# Mutating a nanobody against a Herbaspirillum vesicle formation protein

The target is a vesicle formation protein from an unclassified Herbaspirillum.

Target sequence: MNKLIHQFVRINRLGLLLLAAGLAPAYAQADICADLRAIQAQSGNHFDGWKKDQVEEGARRQFSSSFLLDGASSCVIGGNSTHYSCVWQLASPTELRRAYARMVEQVKACPALSKDLPAILNEQPQERTQGGLRQSMEITGFDFADAEVTVLVGRLEVSGGTPAQSSNQLRFSFARSGAAAR

Starting nanobody, numbered sequentially along the chain: EVQLLESGGGLVQAGDSLRLSCAASGRTKGVDGMGWFRQAPGKEREFVAAIDVRDDSTYYADSVKGRFTISRDNAKNTVYLQMNSLKPEDTAIYYCAAQYQMSYGGIDSPLYYDYWGQGTQVTVSS

Backbone model:
């Protein structure tokens, strides 16, 4: 877990830093459009081409995915094969907030999942303290109504507790609405 | 944002039943799961029960299996916790919570619930 967090941060930062040779925003392209098209295509087959080992997280049953978004710590297929979700572990809240903002803009720039532009909802960041843990959360949703798909991009910062702990997660979710579960 | 409002708490005697409700509003379309957690004074928040909103699969802590039942109504914006055979150790503030993104921490970890209600007090006297 911790090694993947540092690996993701370094990959993303190095990719951005390698823009020095007369580079444009195209070098920062996490080619999310190609990824979204691949996810959408595989969703039509309940992600069967990507299912690996079945895993159990708490009480839920999920499959690990052979297809990973760039730098993700892991990706899973859940929601009875209607969801594809990934998580990244980031080293700091500052790096997480930058990664979150970048992924939101990348998804905005790729409306190719449907003929119409998605409905975009960005909620005000929420700050909460529960059970001795401070949480900071923000979610941007992309609702592609005619394709019956929802994409979520989120950040979750957790700190505090006994013993003291810190977690900075970027989250991505692709879900088919109303699809038959399997 | 998703807002959660619990109701139905109160004071009851051991052996009694009580039903909690949690009404969800706002951006509920992306909610994948809803659950109940509880916190007694001086203790950590603990998992009670949860329901996956896509297929209505239900999950329970061992301490409440057979006594508590989680369910959803037809509108699917409200979840219920039916609590039967209540014991004094069930005394706690009960919180409704919602998972908005697919959770990696599982349905029984409070760390992976994105939205929380204010809580409702349940007190079971001996």
């Amino acid at each position: 877990m911790n090694k993947l967090i540092h690996q993701f941060v370094r990959i993303n930062r190095l990719g951005l830093l390698l823009l020095a040779a007369g580079l444009a925003p195209a070098y920062a392209q996490a080619d999310i459009c190609a990824d979204l098209r691949a996810i959408q295509a595989q969703s039509g087959n309940h992600f069967d081409g990507w299912k690996k080992d079945q895993v159990e997280e708490g009480a839920r049953r999920q499959f690990s995915s052979s297809f990973l978004l760039d730098g993700a710590s892991s990706c899973v297929i859940g929601g009875n094969s209607t969801h594809y979700s990934c998580v990244w572990q980031l080293a700091s809240p500052t790096e997480l907030r930058r990664a979150y903002a970048r992924m939101v803009e990348q998804v905005k720039a790729c409306p190719a999942l449907s003929k119409d532009l998605p409905a975009i909802l960005n909620e005000q960041p929420q700050e909460r303290t529960q059970g001795g843990l401070r949480q900071s959360m923000e979610i941007t949703g992309f609702d592609f109504a005619d394709a019956e798909v929802t994409v979520l991009v989120g950040r979750l910062e957790v700190s505090g507790g006994t013993p003291a702990q810190s977690s900075n997660q970027l989250r991505f979710s692709f879900a088919r609405s109303g699809a038959a579960a399997r | 944002e998703v807002q959660l409002l619990e109701s139905g708490g109160g004071l009851v005697q051991a052996g009694d039943s009580l039903r909690l409700s949690c009404a969800a509003s706002g951006r509920t379309k992306g909610v994948d799961g809803m659950g109940w957690f509880r916190q007694a004074p001086g203790k950590e928040r603990e998992f009670v029960a949860a329901i996956d909103v896509r297929d209505d699969s239900t999950y329970y802590a061992d301490s409440v299996k057979g006594r508590f039942t989680i369910s959803r109504d037809n509108a699917k914006n409200t979840v219920y916790l039916q609590m039967n055979s209540l014991k004094p150790e069930d005394t706690a503030i009960y919180y409704c919570a919602a998972q908005y993104q697919m959770s990696y921490g599982g349905i029984d970890s409070p760390l992976y619930y994105d939205y929380w209600g204010q809580g409702t007090q349940v007190t079971v006297s001996s």

All structures and binding outcomes here are computed predictions, not laboratory measurements.

## Round 1

Q: True or false: compared with the starting design, Q101N with I107Y changes predicted binding very little.

A: False; predicted binding deteriorates. In the nanobody's CDR3, Gln101 originally rests against target Leu152 and Arg171, and Ile107 against target Arg60. The shorter amide and bulkier ring yield no reliable complex, so their contacts are unknown.

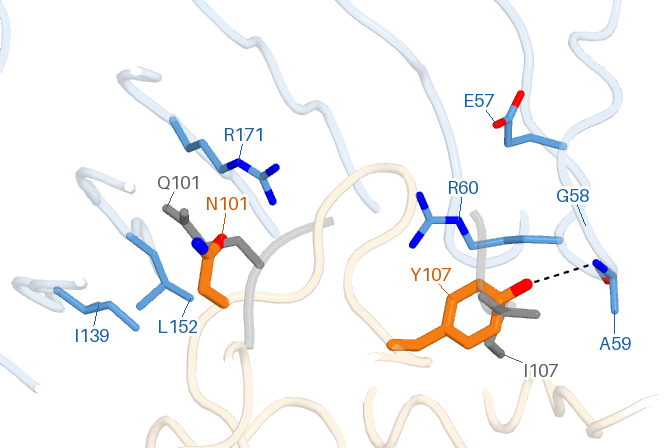
Q101N and I107Y near target Arg60, Leu152 and Arg171, with old side chains gray, new ones orange and target residues blue. Dashes in these pictures mark polar contacts in a single prediction; the discussion ignores those that don't recur across predictions.

## Round 2

Q: Does G33Y with D108Q sacrifice predicted binding strength?

A: Yes, predicted strength is sacrificed. The nanobody's Gly33 (CDR1) and Asp108 (CDR3) only graze target Arg60 and Gly58, respectively. Tyrosine may not fit where glycine sits, but the mutant's placement is too uncertain to tell.

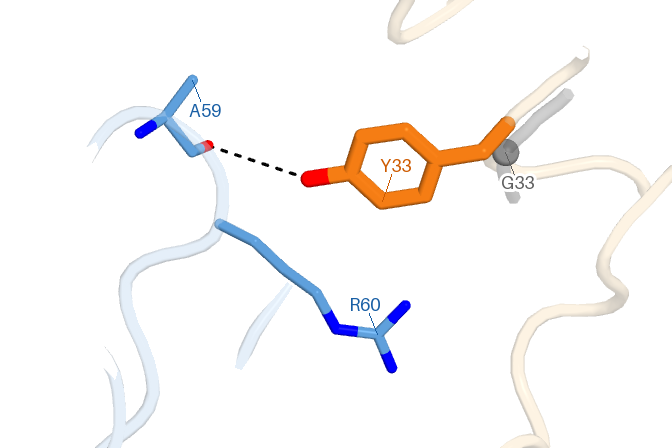
G33Y near target Ala59 and Arg60.

## Round 3

Q: Can D32N, D55K and Y112G together be regarded as beneficial for engaging the target?

A: No, they are predicted to be detrimental. Beforehand, CDR1 Asp32 lies against target His83, CDR2 Asp55 hydrogen-bonds to target Asn80, and CDR3 Tyr112 makes only glancing contact. The mutations raise the net charge and remove a ring, but no dependable structure shows which matters.

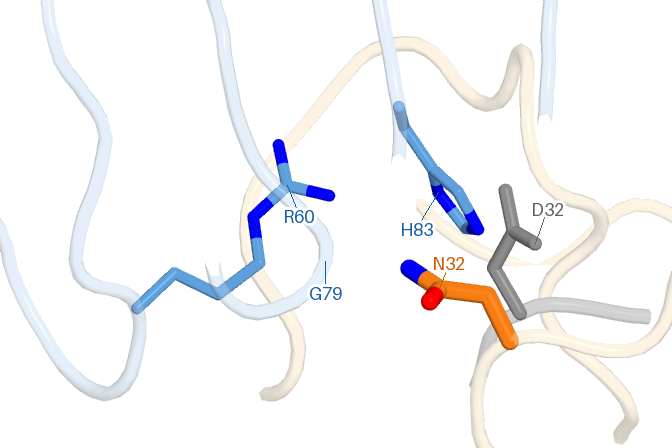
D32N near target Arg60, Gly79 and His83.

## Round 4

Q: True or false: K29E with Y104F changes predicted binding very little.

A: False; it deteriorates in the prediction. CDR1 Lys29 forms a salt bridge with target Asp143, while CDR3 Tyr104 hydrogen-bonds to the target backbone around Val76 and Ser85. Glutamate reverses the charge and phenylalanine lacks the hydroxyl. Either could contribute, and the mutant cannot be placed reliably.

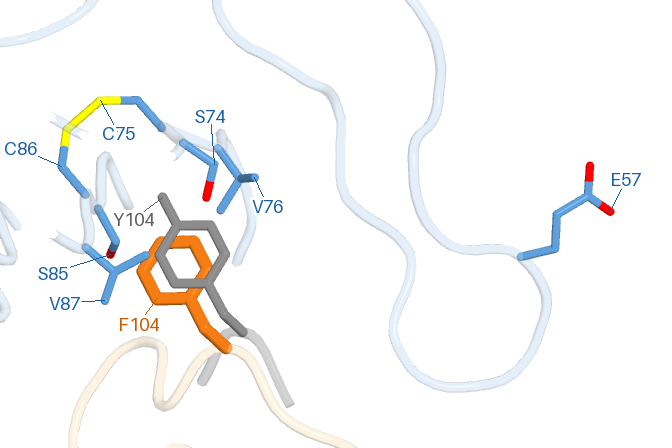
Y104F near target Ser74, Val76, Ser85 and Val87.

## Round 5

Q: Do R27L, M102L and D108R sacrifice predicted binding strength?

A: Yes, predicted strength falls, so the starting design remains the best so far. Its CDR1 Arg27 leans on target Leu121, while CDR3 Met102 and Asp108 brush the region around target Arg60. With no trustworthy model of the mutant complex, contacts cannot explain the loss.

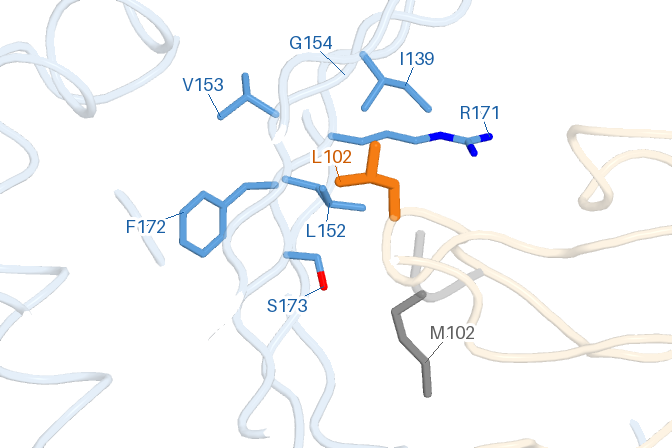
M102L with target Ile139, Leu152 and Arg171.

## Round 6

Q: Can Q101P, S103P and Y104G together be regarded as beneficial?

A: Yes, the predicted benefit is large, and all three carry forward. In CDR3, Pro103 gives up serine's backbone hydrogen bond to target Gln62 and takes over Tyr104's place on target Val76, Ser85, Cys86 and Val87, leaving the new glycine scarcely in contact. Nanobody position 101 moves from target Leu152 and Arg171 to His83 and Ser173.

In CDR1, Arg27 replaces Lys29 as the partner of target Asp143, and Asp32 gains a salt bridge to target Arg60. The prolines may stiffen a favorable loop shape while glycine permits the turn, though no mutation is tested alone.

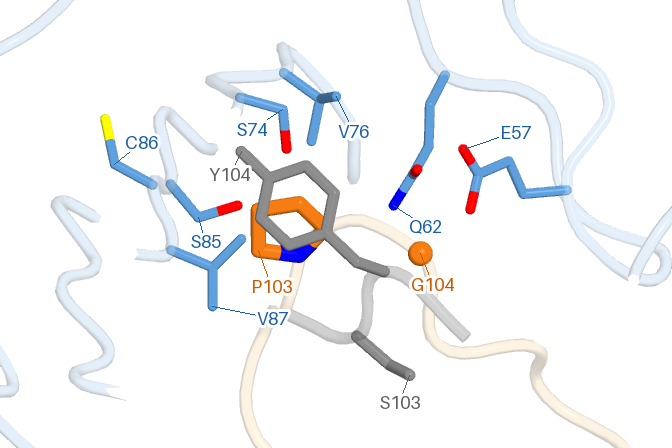
Y104G and S103P near target Gln62, Val76, Ser85 and Val87.

## Round 7

Q: True or false: compared with the best design so far, G104A, G105Y and Y115W change predicted binding very little.

A: False; predicted binding deteriorates sharply. Where two CDR3 glycines made little contact, Ala104 gains a backbone hydrogen bond to target Gln62, and Tyr105 only skims the surface. Nanobody Trp115 meets target Gln126 and Met137 but loses tyrosine's hydrogen bond to target Glu123. The nanobody shifts, and its Arg27 loses the bridge to target Asp143. The loop may need glycine's flexibility.

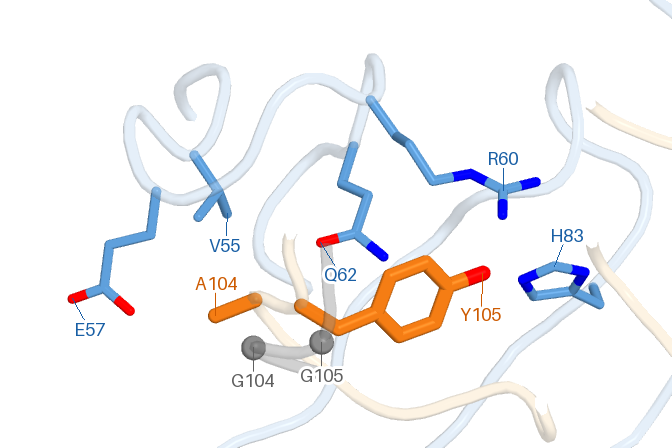
G105Y and G104A near target Glu57, Arg60 and Gln62.

## Round 8

Q: Do Y100M, M102S and Y115N sacrifice predicted binding strength?

A: Yes, much predicted strength is lost. In CDR3, Met100 keeps tyrosine's contact with target Ile139 but trades Leu152 for Met137. Nanobody Ser102 hydrogen-bonds to target Arg171, where methionine packed, and nanobody Asn115 loses the bond to target Glu123. The binding position shifts, perhaps because the smaller side chains cover these target strands poorly.

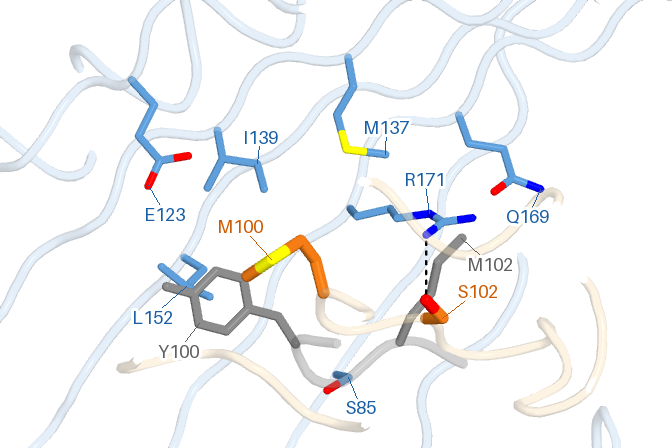
Y100M and M102S near target Met137, Ile139, Leu152 and Arg171.

## Round 9

Q: Can D52Y with M102W be regarded as beneficial for engaging the target?

A: Yes, the pair is predicted to be beneficial and is kept. Where CDR3 Met102 contacted target Gln62 and Arg171, tryptophan spreads across target Ile139, Leu152, Arg171, Phe172 and Ser173. CDR2 Tyr52 exchanges aspartate's salt bridge with target Arg60 for packing against it. The broad indole plausibly suits that partly hydrophobic surface, although the tyrosine may share the credit.

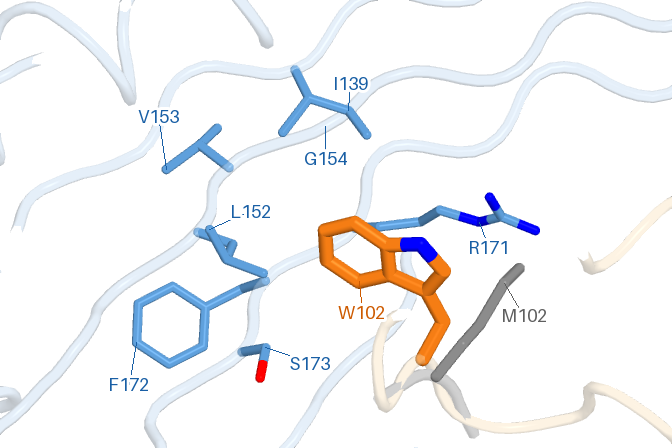
M102W near target Ile139, Leu152, Arg171, Phe172 and Ser173.

## Round 10

Q: True or false: Y59W with Y112T changes predicted binding very little.

A: True, and the best design so far stays. CDR2 Trp59 still rests on target Ala59, without tyrosine's hydrogen bond to its backbone, suggesting that bond is dispensable. CDR3 position 112 has no consistent target contact as either tyrosine or threonine.

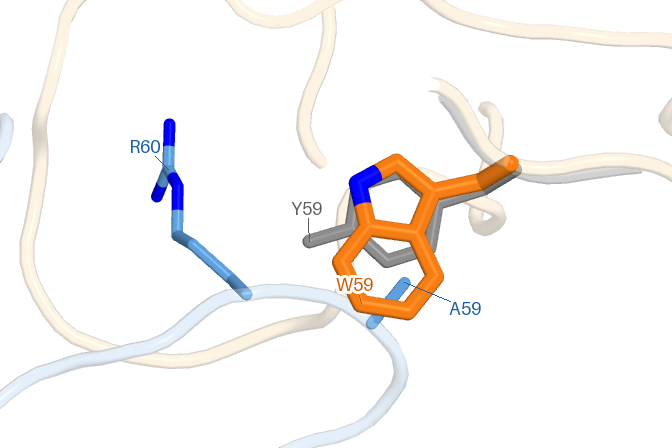
Y59W near target Ala59 and Arg60.

## Round 11

Q: Do R27P, R54N and Y100F sacrifice predicted binding strength?

A: Yes, predicted strength is sacrificed. CDR1 Pro27 still touches target Leu121 but cannot form arginine's bridge to target Asp143, which nanobody Lys29 takes over. CDR2 Asn54 exchanges a hydrogen bond with target Thr82 for bonds to Gly79 and His83. CDR3 Phe100 preserves tyrosine's packing, so the lost arginines are plausible but unproven causes.

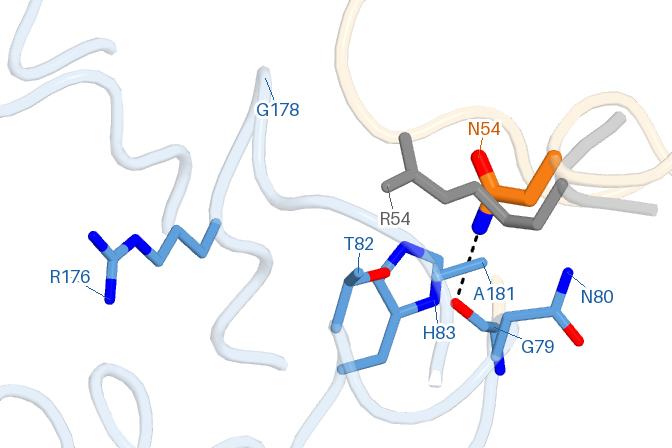
R54N near target Gly79, Thr82 and His83.

## Round 12

Q: Can R27T, Y59P and D114K together be regarded as beneficial?

A: No, they are predicted to be detrimental. Nanobody Thr27 loses the salt bridge to target Asp143, and CDR3 Lys114 loses the one to target Arg171, whose positive charge may repel it. Nanobody position 59 slips from target Ala59 to Gly58. The whole nanobody shifts, and its Trp102 leaves target Leu152 and Phe172.

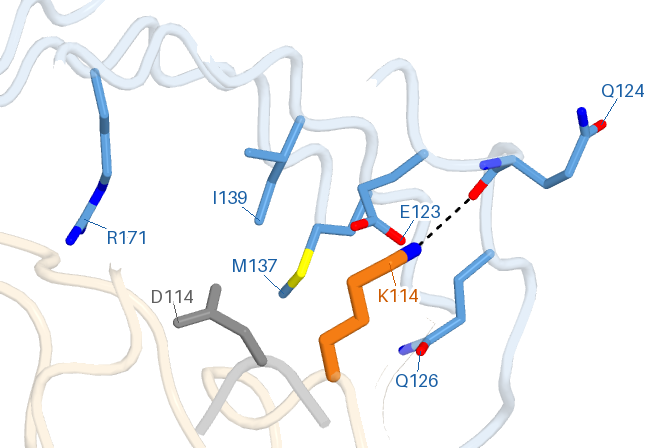
D114K near target Glu123, Met137, Ile139 and Arg171.

## Round 13

Q: True or false: Y112L with D114I changes predicted binding very little.

A: False; predicted binding deteriorates greatly. Nanobody Ile114 keeps aspartate's contacts with target Met137 and Ile139 and adds a backbone hydrogen bond to Gln126, but cannot form the salt bridge to Arg171. Nanobody position 112 goes from no consistent contact to a faint one. Together with round 12, this suggests that negative charge at 114 matters, though neither round isolates it.

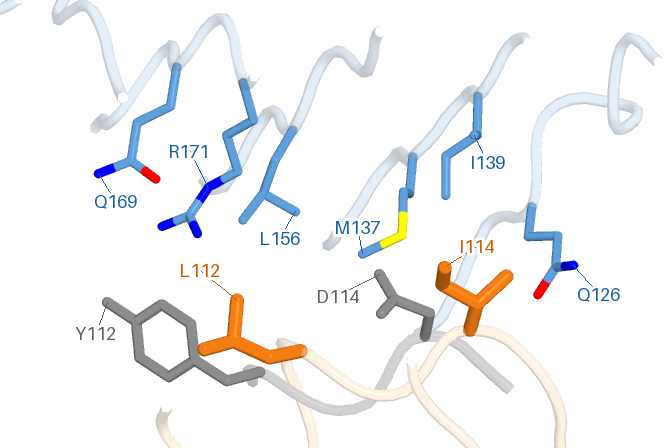
D114I and Y112L near target Met137, Ile139, Leu156 and Arg171.

## Round 14

Q: Does Y59F with P103Y sacrifice predicted binding strength?

A: No, predicted strength is about preserved, though the pair is not adopted. Nanobody Phe59 loses tyrosine's hold on target Ala59. Nanobody Tyr103 covers target Val76, Ser85 and Val87 as proline did, trading Cys86 for Ser74, so this patch seems to accept either ring.

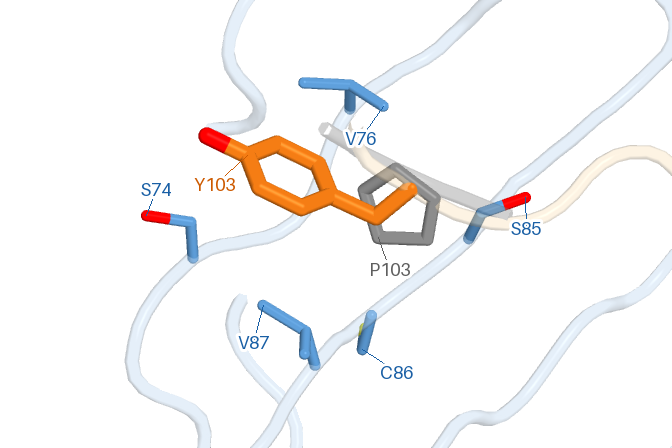
P103Y near target Ser74, Val76, Ser85 and Val87.

## Round 15

Q: Can V31L with I107P be regarded as beneficial for engaging the target?

A: Yes, a benefit is predicted, and both mutations are kept. CDR3 Pro107 retains isoleucine's contact with target Arg60 and adds Gly58. CDR1 position 31 has no stable target contact before or after. Proline may steady the loop, but an indirect effect of leucine remains possible.

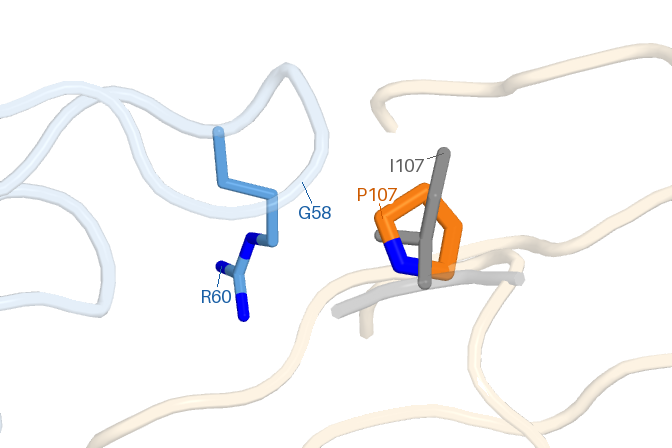
I107P near target Gly58 and Arg60.

## What the target wants from a binder

The best design overall carries V31L, D52Y, Q101P, M102W, S103P, Y104G and I107P, and is predicted to bind far better than the starting nanobody.

Final sequence: EVQLLESGGGLVQAGDSLRLSCAASGRTKGLDGMGWFRQAPGKEREFVAAIYVRDDSTYYADSVKGRFTISRDNAKNTVYLQMNSLKPEDTAIYYCAAQYPWPGGGPDSPLYYDYWGQGTQVTVSS

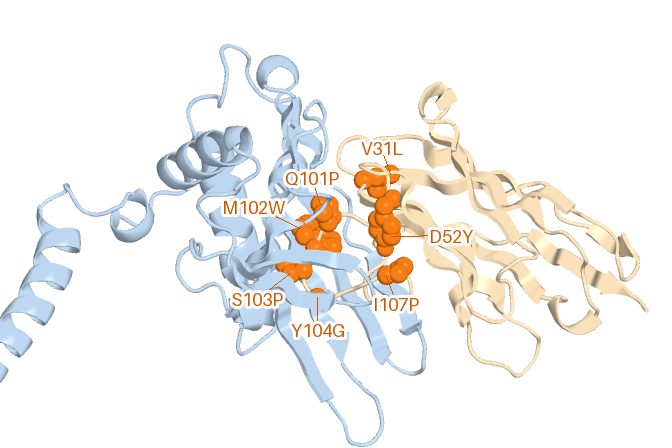
The final complex, with the target pale blue, the nanobody pale orange and side chains that differ from the start as orange spheres.

The predictions favor a CDR3 that lays rings across the target's strands: Tyr100 and Trp102 over target Ile139 and Leu152, Pro101 against target His83, and proline or tyrosine at 103 over target Val76 and Val87. Glycines at nanobody positions 104 and 105 and proline at 107 may support that shape.

Around this core, the favored designs pair opposite charges: nanobody Arg27 with target Asp143, nanobody Asp32 with target Arg60, and nanobody Asp114 with target Arg171. The nanobody's Arg54 and Tyr115 supply hydrogen bonds to target Thr82 and Glu123, respectively, while its Tyr52 lies against target Arg60. Nanobody position 59 tolerates other aromatics, and 112 tolerates threonine.

Because mutations always come in groups, advice on single positions is an inference. Within that limit, the predictions argue against removing the nanobody's charges at 27 and 114, replacing its Tyr115, enlarging its glycines at 104 and 105, or putting smaller, nonaromatic side chains at 100 and 102.